Target, a seed-plant glutathione transferase: MVVKVYGLVQSACTQRVIACLLEMGVDFELVHVDLDAGEHKRPEFLVRQYADRVPSLMGNNLEERAMVDQWLEVEAHNFNDLIFTLVLQLVILPRMGEPGDLALAHSCEQKLEKVLDVYEQRLSKCNYLAGDSFTLADLSHLPGIRYLMNEANMGHLITERKNVNAWWQDISNRPSWKKLMKLAGY

Starting nanobody: DVQLVESGGGLVQPGGSLRLSCAASGRTVSDMINGWFRQAPGKAREFVVAILPGGSTQDAVSLEGRFTISRDNAKNTVYLQINSLRPEDTAVYYCASVVFGGGGSSSSNGFTPYWGQGTLVTVSS

In silico complex, binder last:
Amino acid sequence: MVVKVYGLVQSACTQRVIACLLEMGVDFELVHVDLDAGEHKRPEFLVRQYADRVPSLMGNNLEERAMVDQWLEVEAHNFNDLIFTLVLQLVILPRMGEPGDLALAHSCEQKLEKVLDVYEQRLSKCNYLAGDSFTLADLSHLPGIRYLMNEANMGHLITERKNVNAWWQDISNRPSWKKLMKLAGY
Amino acid sequence: DVQLVESGGGLVQPGGSLRLSCAASGRTVSDMINGWFRQAPGKAREFVVAILPGGSTQDAVSLEGRFTISRDNAKNTVYLQINSLRPEDTAVYYCASVVFGGGGSSSSNGFTPYWGQGTLVTVSS
């Protein structure tokens, strides 16, 4: 039985699910969502379900799991939304014929710089966000940083920070992410 | 392909409230950036508000928080709540959805915007 993933391969939520399955070595079939057939599984729900089956992705004890959960909250509330805001204001709205809100984009960039400074300090002490091993905390950032670098043309935010850049090079070169990027046509 | 159908427009008195709906098909609303735009007679279309996949919202600064976007994932529907309506809010309101992604070097594969056909809101005393 092959796992079916419903979603667009270019979507961040779908990419997190696919990256997780690839880290597990699980075969899957990508199926575009058909709302007329009803909604079966949501990508954001599935990421956590699959990661829970792999202790290395969620930590091996209560303390490690709490650290993974903490960094997942940081990504969800402090990182992901800032990147989508930048992409909306700097890329999407201008291509749709609307001026983006440059003051909002500038404010958002400043907040993201502060978030990445926290990441830089953390990564000076640990190889990965939640500790010494790759976990869902790191995996969850893969789509957003790609958008920041490739869609928003703001890769300098990553490359200016020695430890963040080394971390990005490490996680983005994982076989799972490289296979996903090829699958998405990148 | 995504299809978007707006509803809920109509004639409203100043100071009133109205809720617009945007029923989506073809993609799950939580996988997209969803937003509302409006176009007043004789003016360019302008951005009103958006909701990001994670649930955060972004609204146009000039609208003073009178416009609230929300979504109901079970119904695959996005809403626009408009409060304290003013005559200058008279416009055709459009729902839009965007999936961004694709190759960073490819312009035609960067994202695909989808638009509804619009619903008219008239604010008149």

The site was mostly helical, with a hydrophobic stretch formed by target Phe84, Leu88, Ile92, Leu93 and Met96, flanked by Asp81, Arg95 and Glu98. Residues are numbered sequentially along each chain, not by an antibody scheme. All structures and binding outcomes here are predictions, and experiments might show otherwise.

The first design was Q58L/A96M/V98S. In CDR2, Gln58 had hydrogen-bonded to target Thr85 and rested against Leu88; in CDR3, Ala96 had grazed target Met96 and Val98 had leaned on target Ile92. Computationally, the design bound far less favorably than its parent sequence, the starting nanobody. No reliable pose emerged, though losing both a hydrogen bond and a hydrophobic contact is a plausible cause.

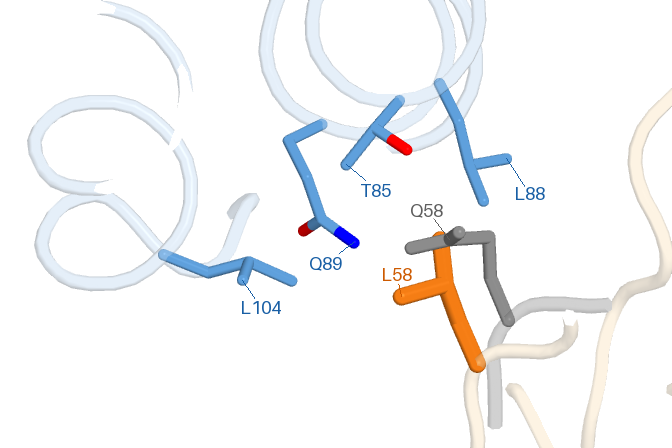
Q58L near target Thr85 and Leu88, with the old side chain gray, the new one orange and target residues blue. The close-ups each come from a single predicted structure, whose polar contacts are dashed; the text follows the consensus of the predictions, so the two can differ.

S30D/S56D replaced two hydrogen-bonding serines: Ser30 in CDR1, paired with target Arg42, and Ser56 in CDR2, paired with target Asp81. The edits were predicted to leave the nanobody binding less tightly. It could not be placed with confidence, but an aspartate facing target Asp81 would probably be repelled.

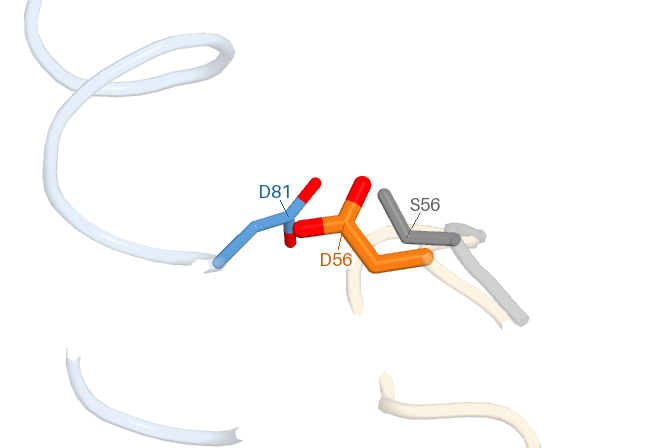
S56D laid onto the parent's pose, beside target Asp81.

F100W/G102D/F111H changed CDR3. Phe100 had nestled among target Phe84, Val87, Ile92 and Tyr147, Gly102 had brushed target Gln10, and Phe111 had lain against target Ile92 and Arg95. Modelled binding was worse than that of the parent sequence. The pose was uncertain; extra bulk at binder position 100 or polarity at 111 may have suited this greasy surface poorly.

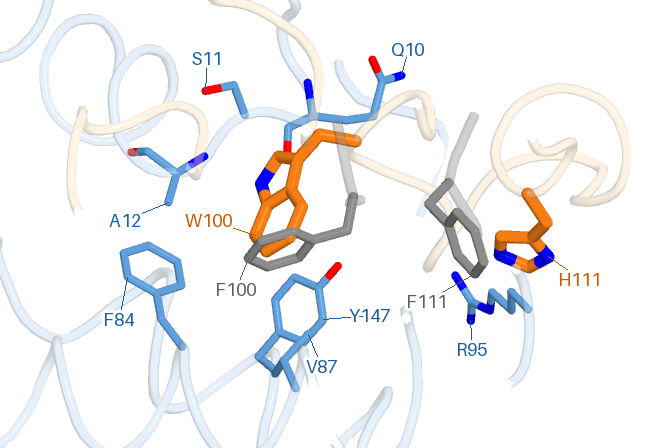
F100W and F111H with target Phe84, Val87, Arg95 and Tyr147.

S30N/S56I/A96D altered the same two serines, along with the alanine near target Met96. Swapped into the parent sequence, these edits impaired predicted binding. There was no dependable pose to inspect, although burying an aspartate near a methionine could be costly.

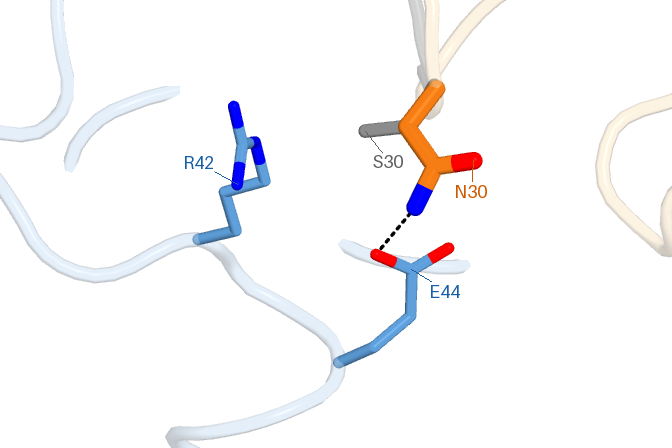
S30N near target Arg42 and Glu44.

T28A/S56L/Q58T changed Thr28 in CDR1, which had skimmed target Val33 and Leu35, and the CDR2 residues hydrogen-bonded to target Asp81 and Thr85. With these edits, the nanobody was predicted to hold the target about as firmly, and the parent sequence was kept. Binder Ala28 made no steady contact, Leu56 rested on target Asp81, and Thr58 only grazed the surface. Both hydrogen bonds were gone, suggesting that neither was essential in this background.

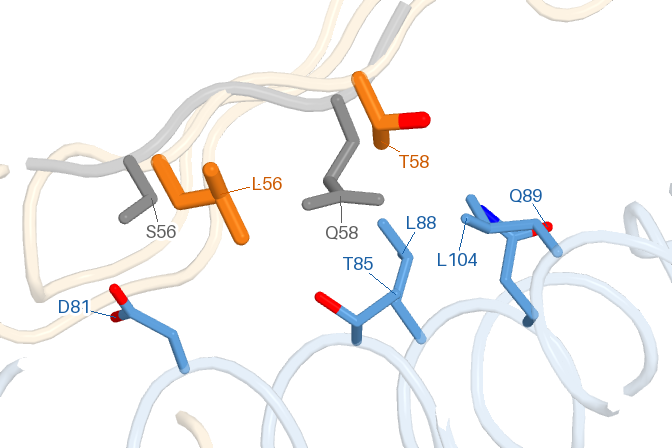
Q58T and S56L with target Asp81, Thr85 and Leu88.

L52F/G102S/P113Y involved Leu52 in CDR2, which had sat against target Phe84, and two CDR3 residues, Gly102 near target Gln10 and Pro113 on target Met96. Computationally, this design bound more favorably, and it became the parent sequence. Binder Phe52 reached both Phe84 and Leu88 of the target, Tyr113 kept the contact with target Met96, and Ser102 had no steady partner. The pose shifted: framework Arg45 gained a salt bridge to target Glu98, while binder Pro53 and Phe100 left target Phe84. An aromatic ring covering more of the hydrophobic helix may have helped, but no edit was tested alone.

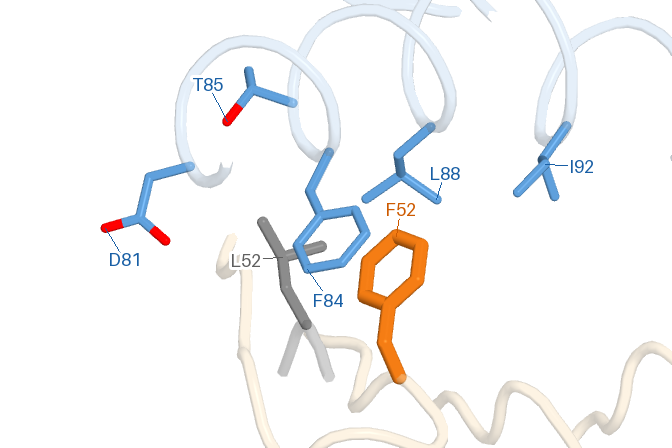
L52F with target Phe84, Leu88 and Ile92.

In I33D/S108D/F111S, Ile33 of CDR1 had lightly touched target Ile92, Ser108 of CDR3 had brushed target Arg95, and Phe111 had pressed against both. The edits were expected to leave the nanobody binding far less tightly. No trustworthy pose was found. Replacing two hydrophobic neighbors of target Ile92 with charged or polar groups probably left that patch poorly covered.

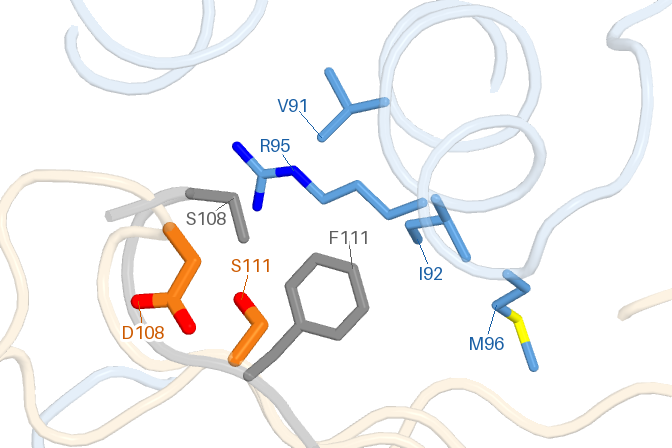
F111S and S108D with target Val91, Ile92 and Arg95.

P53W/Y113D replaced Pro53 in CDR2, now without a steady contact, and Tyr113, which lay on target Met96. Predicted binding was better than that of the parent sequence, and both edits were carried forward. Binder Trp53 spanned target Ser11, Ala12, Phe84 and Tyr147, while Asp113 stayed against target Met96. The likeliest explanation is that the broad indole ring filled unused space, though the aspartate may have contributed.

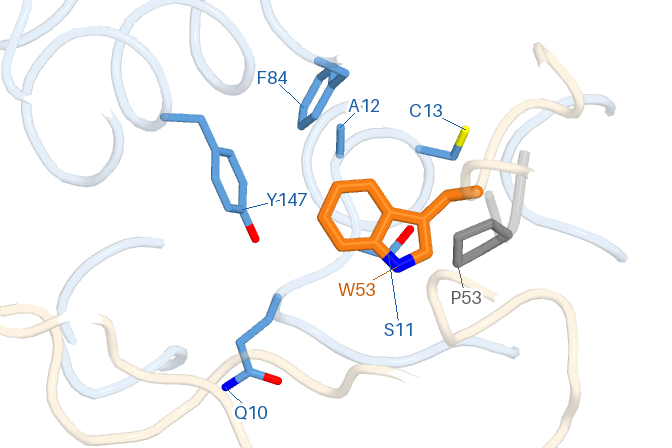
P53W with target Ser11, Ala12, Phe84 and Tyr147.

T28N/V98T/G104R changed three glancing contacts: Thr28 with target Val33 and Arg42, Val98 with target Ile92 and Met96, and CDR3 Gly104 with target Gly185. Swapped into the parent sequence, the edits weakened computed binding. Binder Asn28 and Thr98 remained marginal and Arg104 found no steady partner, although Asp113 gained a salt bridge to target Arg95. Polar groups beside hydrophobic residues may have shed water without enough in return.

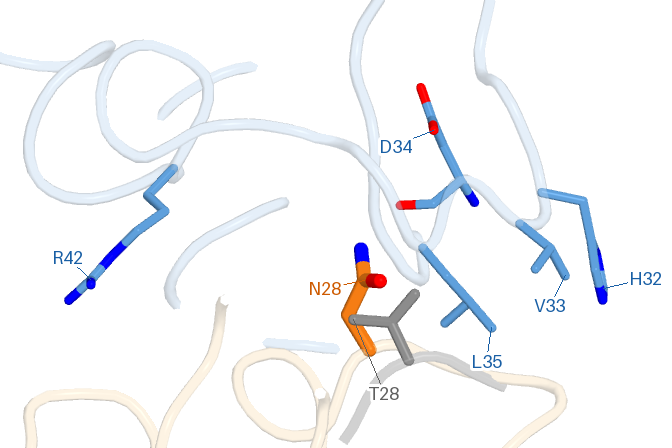
T28N with target Val33, Asp34 and Leu35.

T28P/F52L/S56L altered the lightly engaged Thr28, the Phe52 ring on target Phe84 and Leu88, and the serine bonded to target Asp81. With these edits, the modelled nanobody held the target less firmly. Binder Pro28 only brushed target Asp34, Leu56 gave up the hydrogen bond, and Leu52 kept target Phe84 but not Leu88. Framework Phe47 also left target Leu88, so poorer coverage of that leucine is a reasonable suspect.

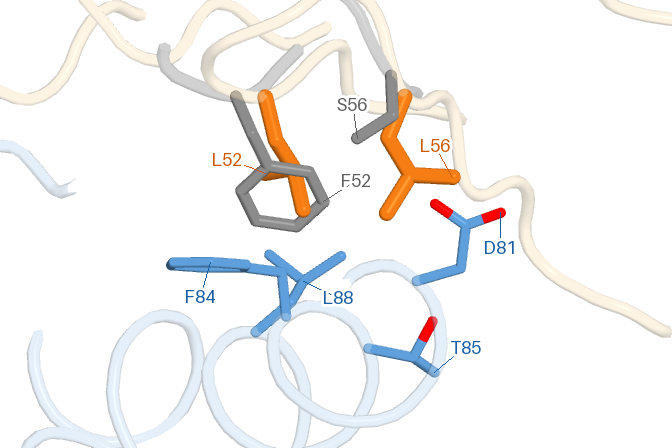
F52L and S56L with target Asp81, Phe84 and Leu88.

In G54Q/S105H/F111W, Gly54 of CDR2 had grazed target Cys13, and Ser105 of CDR3 had lacked a steady contact. Phe111 had covered target Val91, Ile92 and Arg95, with a backbone hydrogen bond to the arginine. Computationally, the design bound unfavorably compared with the parent sequence. Binder Gln54 hydrogen-bonded to target Asn80 and met Phe84, and His105 skimmed target Tyr186. However, Trp111 lost target Ile92 and the backbone bond, which perhaps outweighed those gains.

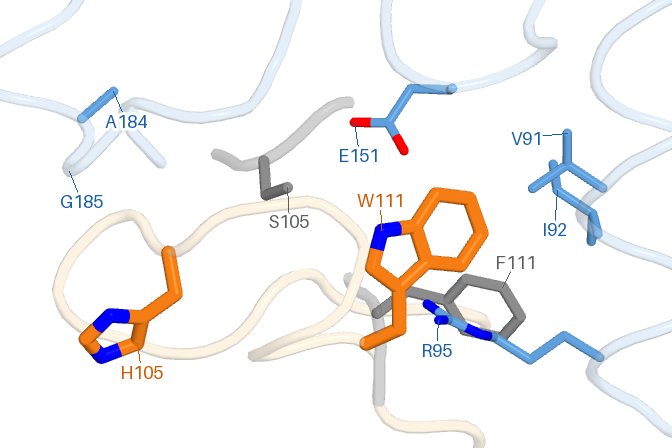
F111W and S105H with target Val91, Ile92, Arg95 and Gly185.

S30A/D31S/G103Q changed Ser30, by now only just reaching target Arg42, its neighbor Asp31, set against target Gly7 and Leu8, and CDR3 Gly103, near target Gly185 and Tyr186. The edits were predicted to loosen binding. All three new residues made only faint contacts, while binder Phe52 lost target Leu88 and Trp53 lost target Ala12. A weaker CDR1 foothold may have unsettled CDR2.

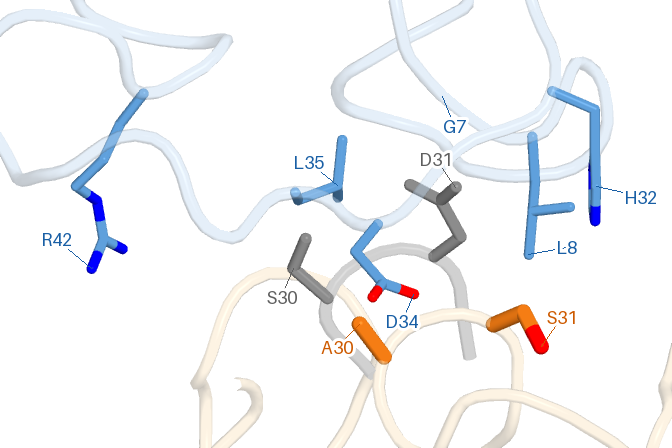
D31S and S30A with target Gly7, Leu8, Leu35 and Arg42.

G54Y/G101A/F111K replaced the glycines bordering target Cys13 and Gln10, respectively, and the phenylalanine on target Val91, Ile92 and Arg95. Computed binding was far worse than that of the parent sequence, with no reliable pose. Lysine would have removed a ring and put positive charge beside target Arg95, and enlarging the glycines may also have crowded the loops.

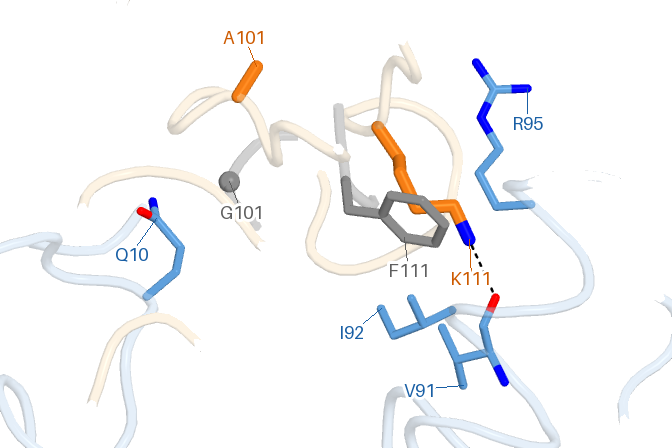
F111K and G101A with target Gln10, Ile92 and Arg95.

Q58T/D113Y changed Gln58, which had hydrogen-bonded to target Thr85 and reached Leu88 and Leu104, and Asp113, on target Met96. Swapped into the parent sequence, the pair greatly impaired predicted binding. Binder Thr58 kept the hydrogen bond but lost both leucines, while Tyr113 stayed on target Met96. The pose shifted, pulling binder Asp31 off target Gly7 and Leu8, and framework Phe37 off target Met96. Threonine's shorter reach may have mattered, but Q58T had been tolerated in an earlier design, so any such cost depended on context.

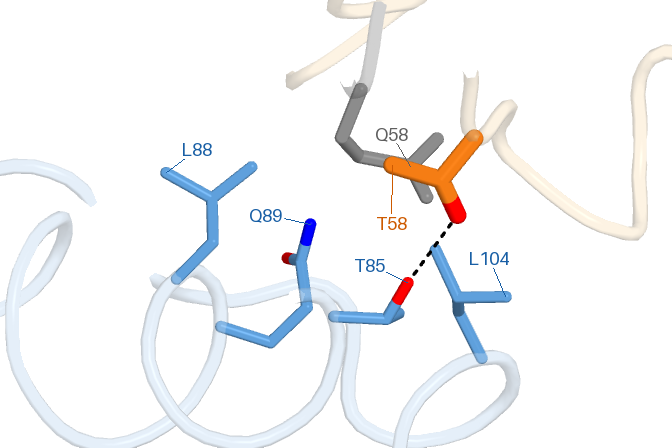
Q58T with target Thr85, Leu88 and Leu104.

T28P/V98Y/D113Y revisited Thr28, loosely touching target Val33 and Arg42, Val98, just reaching target Ile92 and Met96, and Asp113, on target Met96. With these edits, the nanobody was predicted to hold the target more firmly, and the design became the parent sequence. Binder Pro28 settled against target Val33 and Leu35, and Tyr113 remained on target Met96. Tyr98 lay across target Ile92, Arg95 and Met96 and hydrogen-bonded to the arginine. Its ring and hydroxyl plausibly suited this mixed surface, and the other two edits had each appeared in poorer designs, but V98Y was never isolated.

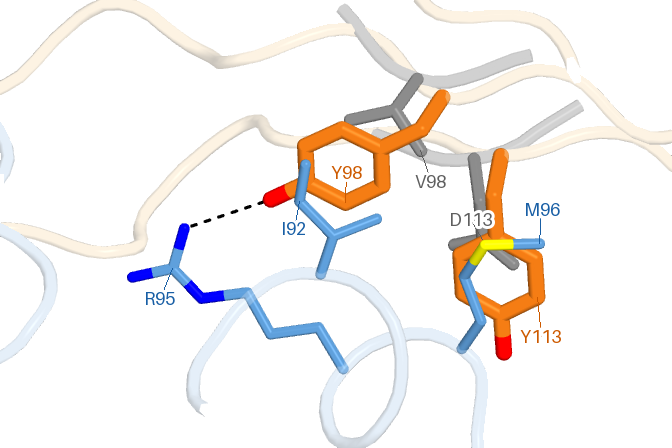
V98Y and D113Y with target Ile92, Arg95 and Met96.

That design was the best overall, carrying T28P/L52F/P53W/V98Y/G102S/P113Y relative to the start. It was predicted to bind far better than the starting nanobody, with moderate confidence in its interface.

Final nanobody: DVQLVESGGGLVQPGGSLRLSCAASGRPVSDMINGWFRQAPGKAREFVVAIFWGGSTQDAVSLEGRFTISRDNAKNTVYLQINSLRPEDTAVYYCASYVFGSGGSSSSNGFTYYWGQGTLVTVSS

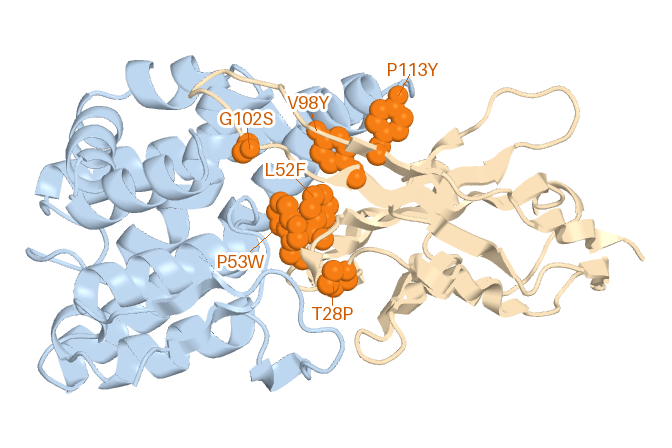
The final complex, with the target pale blue, the nanobody pale orange and side chains that differ from the start as orange spheres.

The predictions favored aromatic coverage of the target's hydrophobic stretch from Phe84 to Met96. On the binder, that meant phenylalanine at 52, 100 and 111, tryptophan at 53 and tyrosine at 98, supported by framework Phe37, Phe47 and Trp115. Around this core, they favored keeping Gln58 for target Thr85, Arg45 for target Glu98 and Asp31 for target Leu8, while binder position 113 met target Met96 with quite different side chains. Because edits always came in groups, the warnings are tentative: the predictions argued against replacing binder Phe111, putting acidic or small polar side chains beside target Ile92 and Met96, and placing like charges opposite target Asp81 or Arg95.